Designing a minibinder against the ascorbate-specific PTS system EIIA component

The target is the ascorbate-specific PTS system EIIA component from Brachyspira.

Target sequence: MLKELIRNKIDIVDSVDNWEEAIKKGAELLIENKCIEPRYVDNIIKNIKESGPYIVLGDGMAMSHARPEDGVIKNGITLLKIKNGVDFDEKNKIFLLFTLAAENNDNHQELMEEIADLLNESEKIKRIMYDELTDLEIYDIILQ

Starting binder sequence: MSEEEREEFREEILEELEEVIEIIESGVDLSEEERRRVIKRLLKLHLEITILFPEMREEQEEIKEYLRRLR

Computed backbone of the complex, before any changes:
């Protein structure tokens, strides 16, 4: 599931201006592929302003998301690699920003399991985060 | 998901988190395979909480701290 959803949804930038722009940039391909309504992005930003950066996973990673009812159309995931990182707060600089649209149904368990498996593959994550790679090379690493 | 189903899932998440914490705090050394499995359980819990129950801030921070200790 994850491998099909993230196909052609990987982007690389040197820098973004701030965490709000990172959220918007990370969600572009989900909007283009009709996985989310644009309001989903607004809801993520609102949630972070109200509750802090709940999306931070640690180790330079974050998973941008909101509740399914806040604008998810269908399952989707993107990866935005930010080579120079972006600060979400004083403690959290993010280099790998995933954006997740998960449908509100029992089938999302398989997707969460596969995402957790990927995030737990520390050697793959280190290669993705630190090596000079193209989007296709990053995708190949995720597939391995 | 209904509000009742959501609350049941919240309880399941809290039970799973308690179980994982008990393993970590048991004082027993984890094999590499056991350590990887515990990290995966924590990652899955973190994702589920942040998606479905973003208000559970204490649990989110607790999970991040355990991940930092284990990874």
């Amino acid at each position: 599931m994850l491998k099909e959803l993230i196909r052609n949804k990987i982007d690389i930038v040197d820098s973004v201006d701030n965490w709000e722009e990172a959220i918007k940039k990370g969600a572009e391909l989900l909007i283009e592929n009709k996985c989310i309504e644009p309001r989903y992005v607004d809801n993520i930003i609102k949630n972070i302003k109200e509750s802090g950066p709940y999306i931070v996973l640690g180790d330079g990673m974050a998973m941008s998301h909101a509740r399914p009812e806040d604008g998810v159309i269908k399952n989707g995931i993107t990866l935005l690699k930010i080579k120079n990182g972006v600060d979400f707060d004083e403690k959290n600089k993010i280099f790998l920003l995933f954006t997740l649209a998960a449908e509100n149904n029992d089938n999302h368990q398989e997707l969460m399991e596969e995402i957790a498996d990927l995030l737990n593959e520390s050697e793959k994550i280190k290669r993705i985060m630190y090596d000079e790679l193209t989007d296709l090379e990053i995708y190949d690493i995720i597939l391995q | 998901m209904s509000e009742e189903e959501r609350e049941e899932f919240r309880e399941e998440i809290l039970e799973e988190l308690e179980e994982v914490i008990e393993i970590i705090e048991s004082g027993v050394d984890l094999s590499e395979e056991e350590r990887r499995r515990v990290i995966k359980r924590l990652l899955k819990l973190h994702l589920e909480i942040t998606i479905l129950f973003p208000e559970m801030r204490e649990e989110q921070e607790e999970i991040k701290e355990y991940l930092r200790r284990l990874r």

Every structure and binding effect described here is a computer prediction, not a measurement.

The first candidate, F9P+R57T, has about the same predicted affinity as the starting design, which remains the running best. The binder loses Phe9's light contact with target Gln109 and Arg57's hydrogen bond to the backbone of target Ser51, while its Ile51 gains contact with target Pro68. Neither lost contact appears essential.

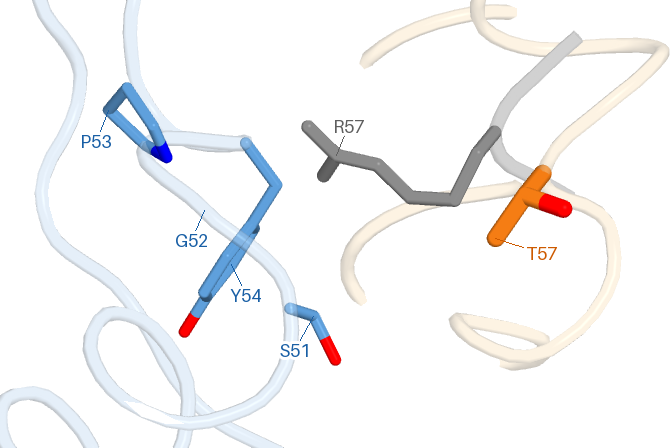
R57T near target Ser51 and Tyr54, with the old side chain in gray, the new one in orange and target residues in blue. In every panel, a dashed line is a polar contact in that particular model; the discussion ignores those that don't recur across predictions.

K40M+T50S underperforms badly in silico. Binder Lys40 had formed salt bridges with target Glu113 and Asp117, and binder Thr50 had hydrogen-bonded to target His65. Methionine has no charge to offer the acids, and serine lacks threonine's methyl group. Either could matter, but the complex cannot be modelled reliably.

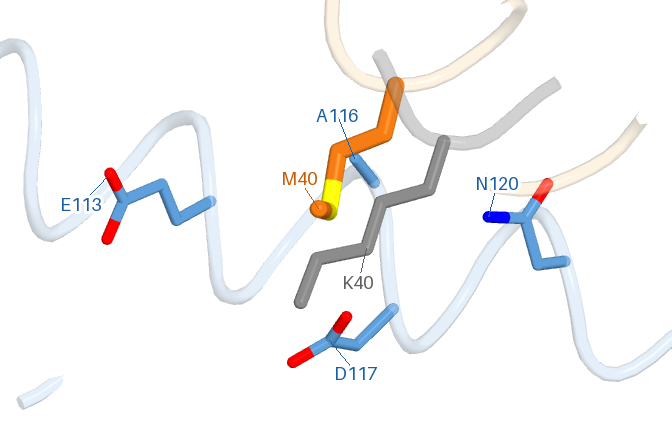
K40M with target Glu113, Ala116, Asp117 and Asn120.

With R36Y+P54E, predicted affinity is far lower. Binder Arg36 had made a backbone hydrogen bond to target Asn120, and binder Pro54 had rested against target Arg67. Glutamate might seem a natural partner for that arginine, but removing proline may loosen the binder's loop. The placement is too uncertain to tell.

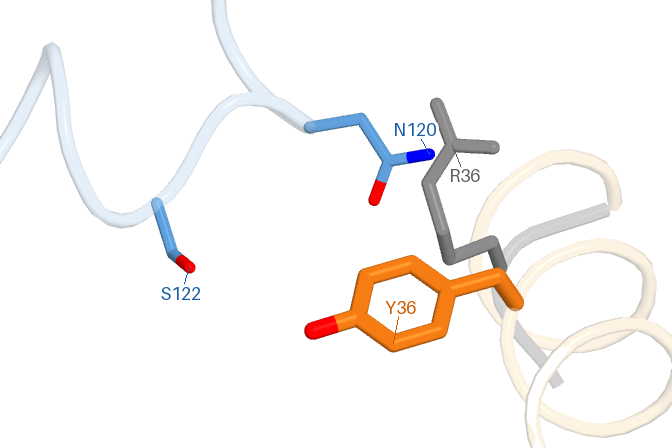
R36Y, overlaid on the earlier design's pose, near target Asn120 and Ser122.

L47Y+R71K also falls far below the running best in silico. Binder Leu47 had nestled against target Met63 and Ile115, a greasy patch where tyrosine may be too large or polar. Binder Arg71 had bonded to target Asp59 and the backbone of target Leu57. No dependable model emerges to show which change hurts.

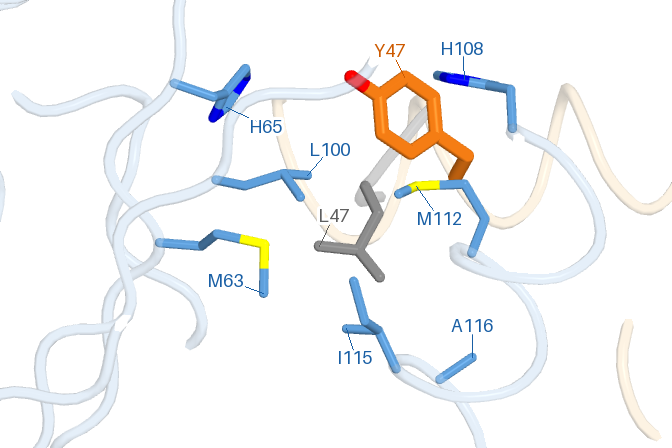
L47Y among target Met63, His65, Met112 and Ile115.

M1L+R36S leaves predicted affinity essentially unchanged and is not kept. Binder Leu1 sits closer against target Asn104 than methionine did. Binder Ser36 retains the backbone hydrogen bond to target Asn120 and adds another through its side chain, so arginine seems dispensable here.

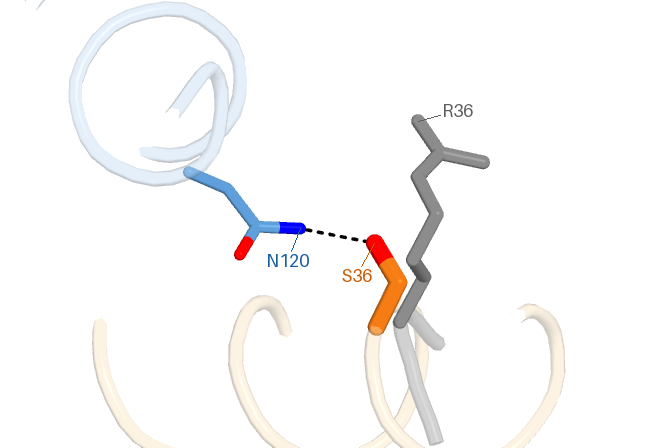
R36S beside target Asn120.

For R36Q+K44R, predicted affinity is lower. Binder Lys44 had hydrogen-bonded to target Gln109 and paired with target Glu113. Arginine preserves the charge, but its broad tip may fit less well. That is tentative, since the binding mode is unresolved and binder position 36 changes too.

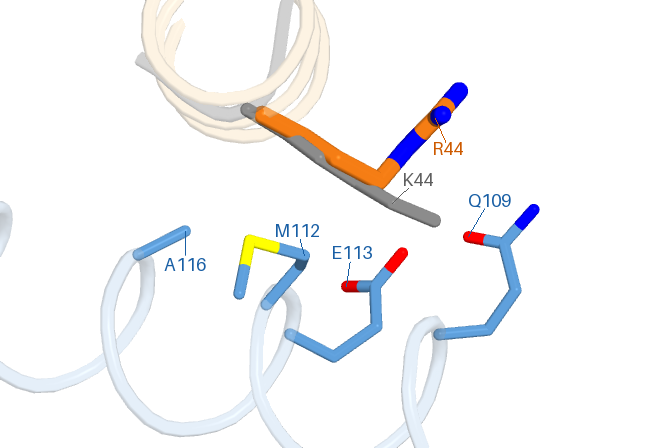
K44R with target Gln109, Met112 and Glu113.

P54L+K64Y underperforms by a wide margin in silico. The binder gives up the proline beside target Arg67, and a ring replaces Lys64, which only grazed target Val56. The new contacts cannot be trusted, but both candidates lacking this proline fare poorly, hinting that the loop needs its rigidity.

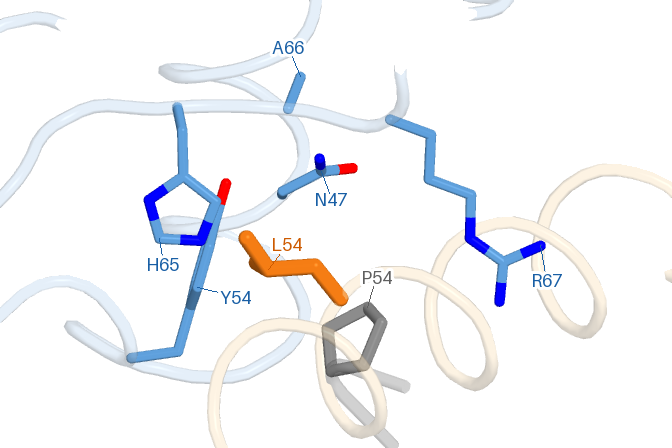
P54L, overlaid on the earlier design's pose, near target His65, Ala66 and Arg67.

I39V+L52F has far higher predicted affinity and becomes the running best. Binder Val39 touches target Asn120 just as isoleucine did. Binder Leu52 had only brushed target Arg67 and His108, whereas Phe52 lies against target Pro68, Asn104 and His108. Binder Phe9 and Ile51 also gain contact with target His108 and Pro68, respectively. The broad ring probably fills underused space, although the mutations are not tested separately.

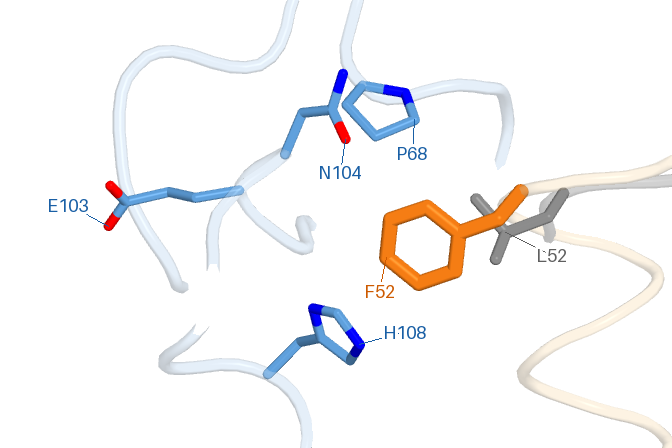
L52F with target Pro68, Asn104 and His108.

R36K+I51V underperforms the new running best in silico. Binder Lys36 keeps the backbone bond to target Asn120, and binder Val51 still meets target His65, Pro68 and Met112, while binder Leu47 gains contact with that methionine. The contacts do not explain the decline, though the smaller valine may fill its space less snugly.

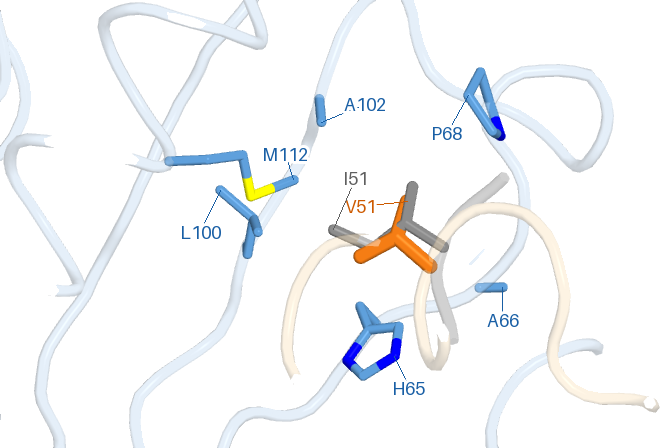
I51V among target His65, Pro68 and Met112.

Predicted affinity is higher with E16D+H46Y, and both mutations are carried forward. Binder position 16 makes no lasting target contact either way. Binder His46 had only skimmed target Tyr54, Val56 and Leu57, but Tyr46 leans on Leu57 and hydrogen-bonds to the backbone of Tyr54. Its longer reach plausibly suits this loop, which offers both greasy surface and an available backbone. Binder Thr50 and Arg57 gain contacts with target Tyr54 and Ser51, respectively, while binder Leu47 loses target Ile115.

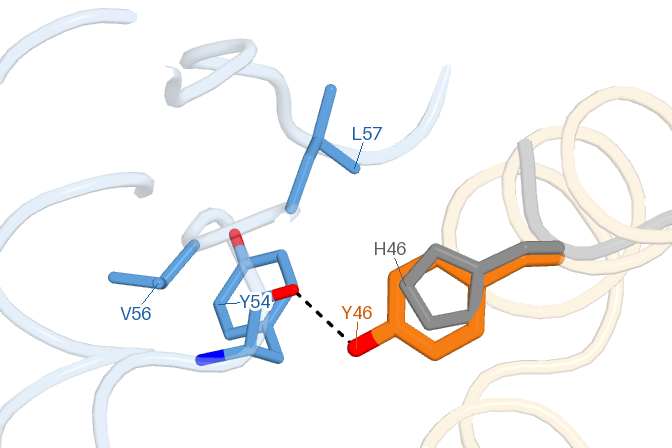
H46Y with target Tyr54, Val56 and Leu57.

R36L+F52E brings a large drop in predicted affinity. Binder Leu36 preserves the backbone bond to target Asn120, but binder Glu52 hardly reaches target Pro68 and Asn104 and loses His108. Binder Met1, Lys40 and Lys44 also shed some packing, and a new hydrogen bond from binder Glu48 to target His108 does not compensate. A charged group is probably a poor substitute for the ring.

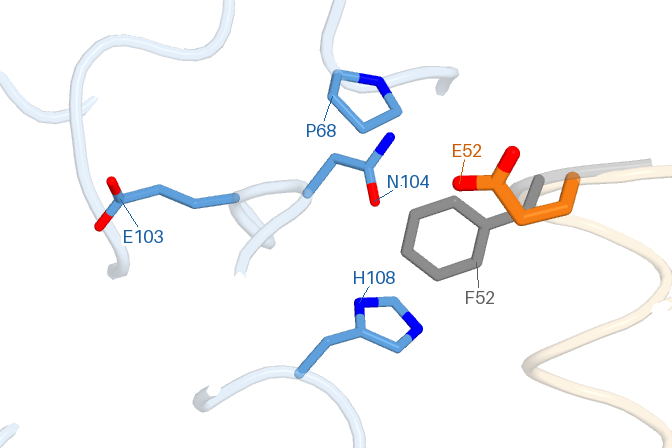
F52E near target Pro68, Asn104 and His108.

R6Y+K64M outperforms the running best in silico and takes its place. Neither binder Arg6 nor Lys64 had been holding a stable target contact. Now Tyr6 rests against target Asn104 and hydrogen-bonds to it, while Met64 adds hydrophobic contact with target Leu57. Either could account for the gain.

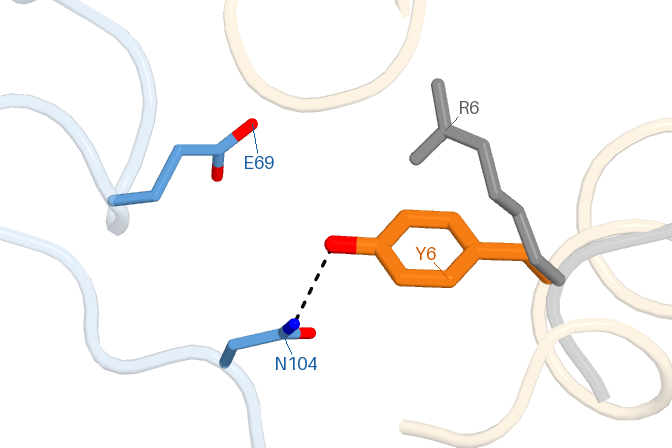
R6Y near target Glu69 and Asn104.

Y6R+R68K makes no appreciable difference to predicted affinity, so the running best stands. Restoring binder Arg6 removes that position's contacts with target Asn104, and binder position 68 stays unengaged. This suggests Met64 mattered more in the previous gain, assuming R68K is itself neutral.

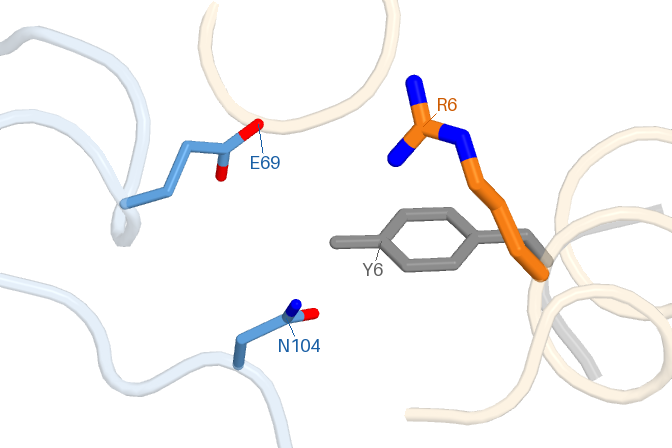
Y6R near target Glu69 and Asn104.

L43Y+E48S performs on a par with the running best in silico and is set aside. Binder Tyr43 keeps leucine's contact with target Leu119 and trades Asn120 for Ala116. Binder Ser48, like the glutamate before it, only grazes the target. Position 43 apparently has room for a larger side chain without clearly rewarding it.

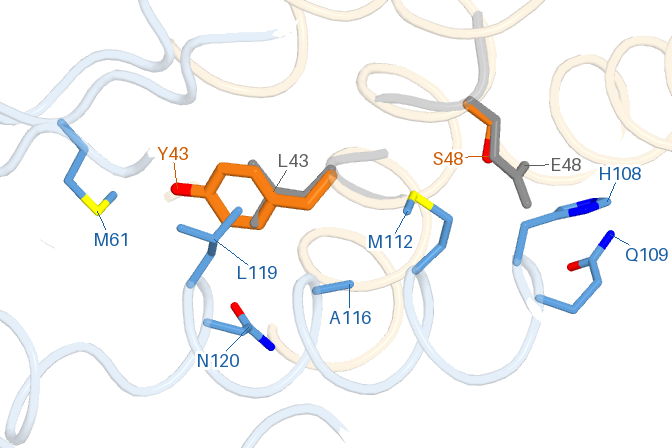
L43Y+E48S with target Gln109, Met112, Ala116, Leu119 and Asn120.

Under R57E+R71M, predicted affinity holds steady, and the running best is unchanged. Binder Glu57 loses the hydrogen bond to target Ser51. Binder Met71 touches target Asp59 but gives up arginine's salt bridge to it and the bond to target Leu57's backbone. These polar links may be worth little because water competes for them.

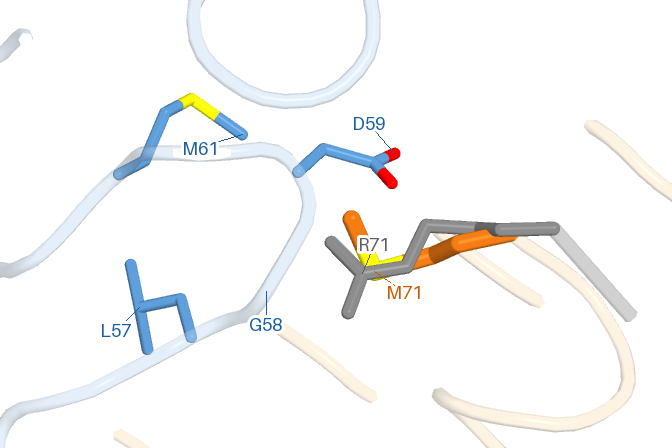
R71M with target Leu57, Gly58 and Asp59.

V39M+R71Y underperforms in silico. Binder Met39 makes only glancing contact with target Asn120, where valine sat closely. Binder Tyr71 keeps a hydrogen bond to target Leu57's backbone but has no salt bridge to target Asp59. Since the preceding candidate tolerates losing that bridge, a poorer fit of either new side chain is the likelier cause.

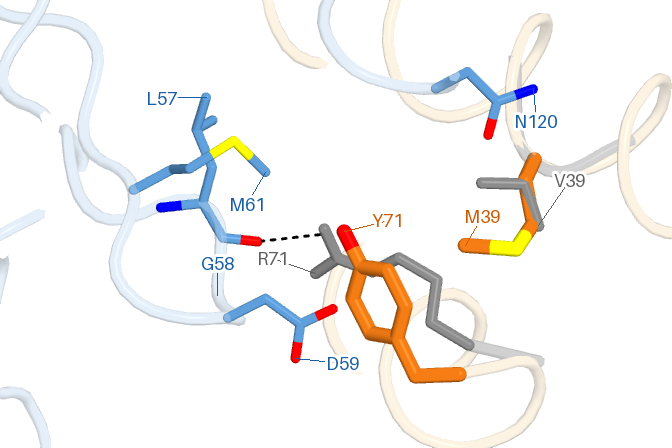
V39M+R71Y with target Leu57, Asp59 and Asn120.

Predicted affinity is far lower for M1R+L47K. Binder Met1 had touched target Asn104, and binder Leu47 target Met63. Burying lysine's charge in that hydrophobic patch would be costly, and the earlier tyrosine also accompanied a steep decline. Without a credible model of the complex, this remains an inference.

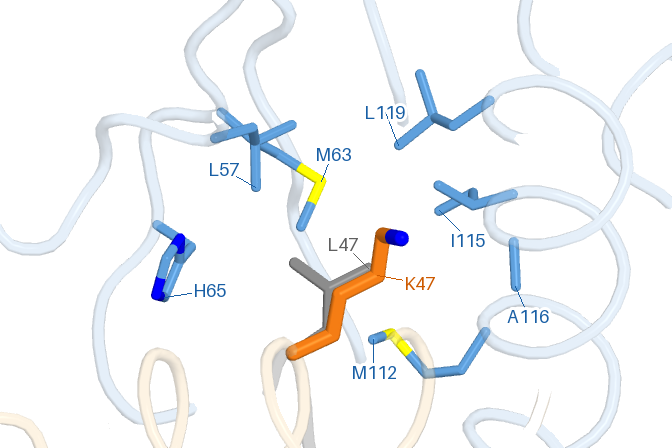
L47K among target Met63, Met112, Ile115 and Leu119.

T50V+M64S substantially underperforms in silico. Binder Val50 keeps a backbone hydrogen bond to target His65 but lacks threonine's hydroxyl for a side-chain bond, and it loses target Tyr54. Binder Ser64 no longer reaches target Leu57. Nearby, binder Tyr46 shifts its bond from target Tyr54 to Val56, and binder Ile51 loses target Pro68. With the earlier serine result, this suggests position 50 needs both hydroxyl and methyl, though losing Met64 may contribute.

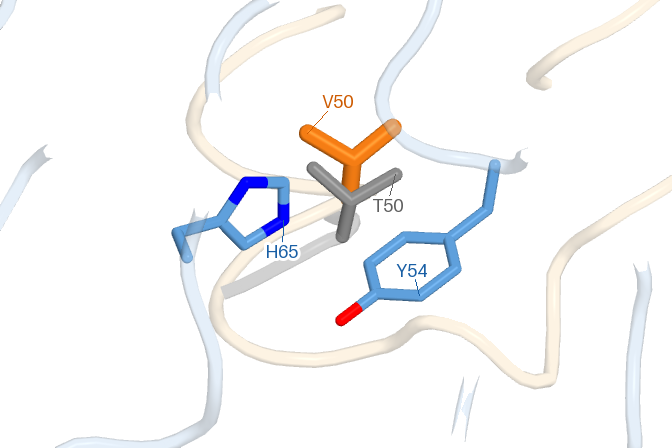
T50V with target Tyr54 and His65.

F9Y+F52V has lower predicted affinity and is not adopted. Binder Tyr9 exchanges packing against target His108 for a hydrogen bond to target Gln109. Binder Val52 only brushes His108 and loses target Pro68 and Asn104. As with leucine and glutamate, a smaller side chain seems unable to cover what phenylalanine does.

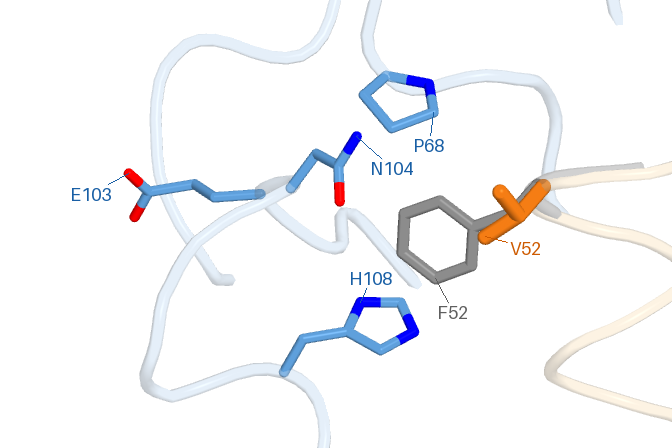
F52V near target Pro68, Asn104 and His108.

The best design overall carries R6Y+E16D+I39V+H46Y+L52F+K64M. Its predicted affinity is far higher than the starting design's, and its interface is modelled with confidence.

Final binder sequence: MSEEEYEEFREEILEDLEEVIEIIESGVDLSEEERRRVVKRLLKLYLEITIFFPEMREEQEEIMEYLRRLR

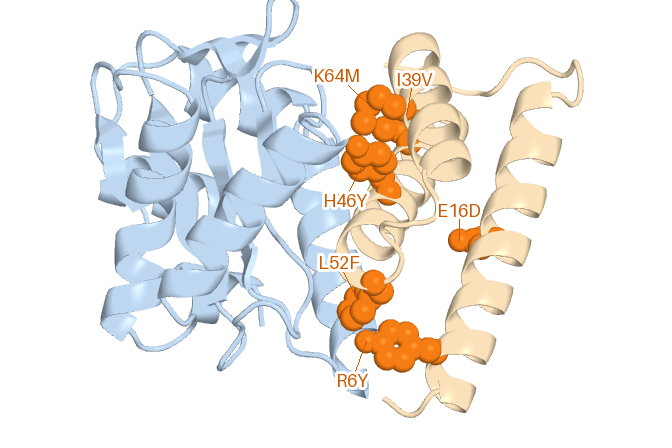
The final complex, with the target in pale blue, the binder in pale orange and side chains that differ from the start as orange spheres.

The predictions favor an interface carried by the binder's second helix, though paired mutations leave individual contributions uncertain. They favor binder Phe52 against target Pro68, Asn104 and His108, binder Ile51 against target His65, Pro68 and Met112, and binder Leu47 against target Met63. Target Leu57 is best covered by binder Tyr46, which also bonds to target Tyr54's backbone, and by binder Met64 from the third helix.

Around this core, they favor binder Thr50 for target His65, binder Lys40 and Lys44 for the acidic patch of target Glu113 and Asp117, a branched side chain at binder position 39, and binder Pro54 in the loop. Binder positions 6, 43, 48 and 57 look more forgiving, as does the charge at 71. The changes to avoid, as modelled, are charge or extra bulk at binder position 47, smaller side chains at 51 and 52, and replacement of Thr50, Pro54 or either of those lysines.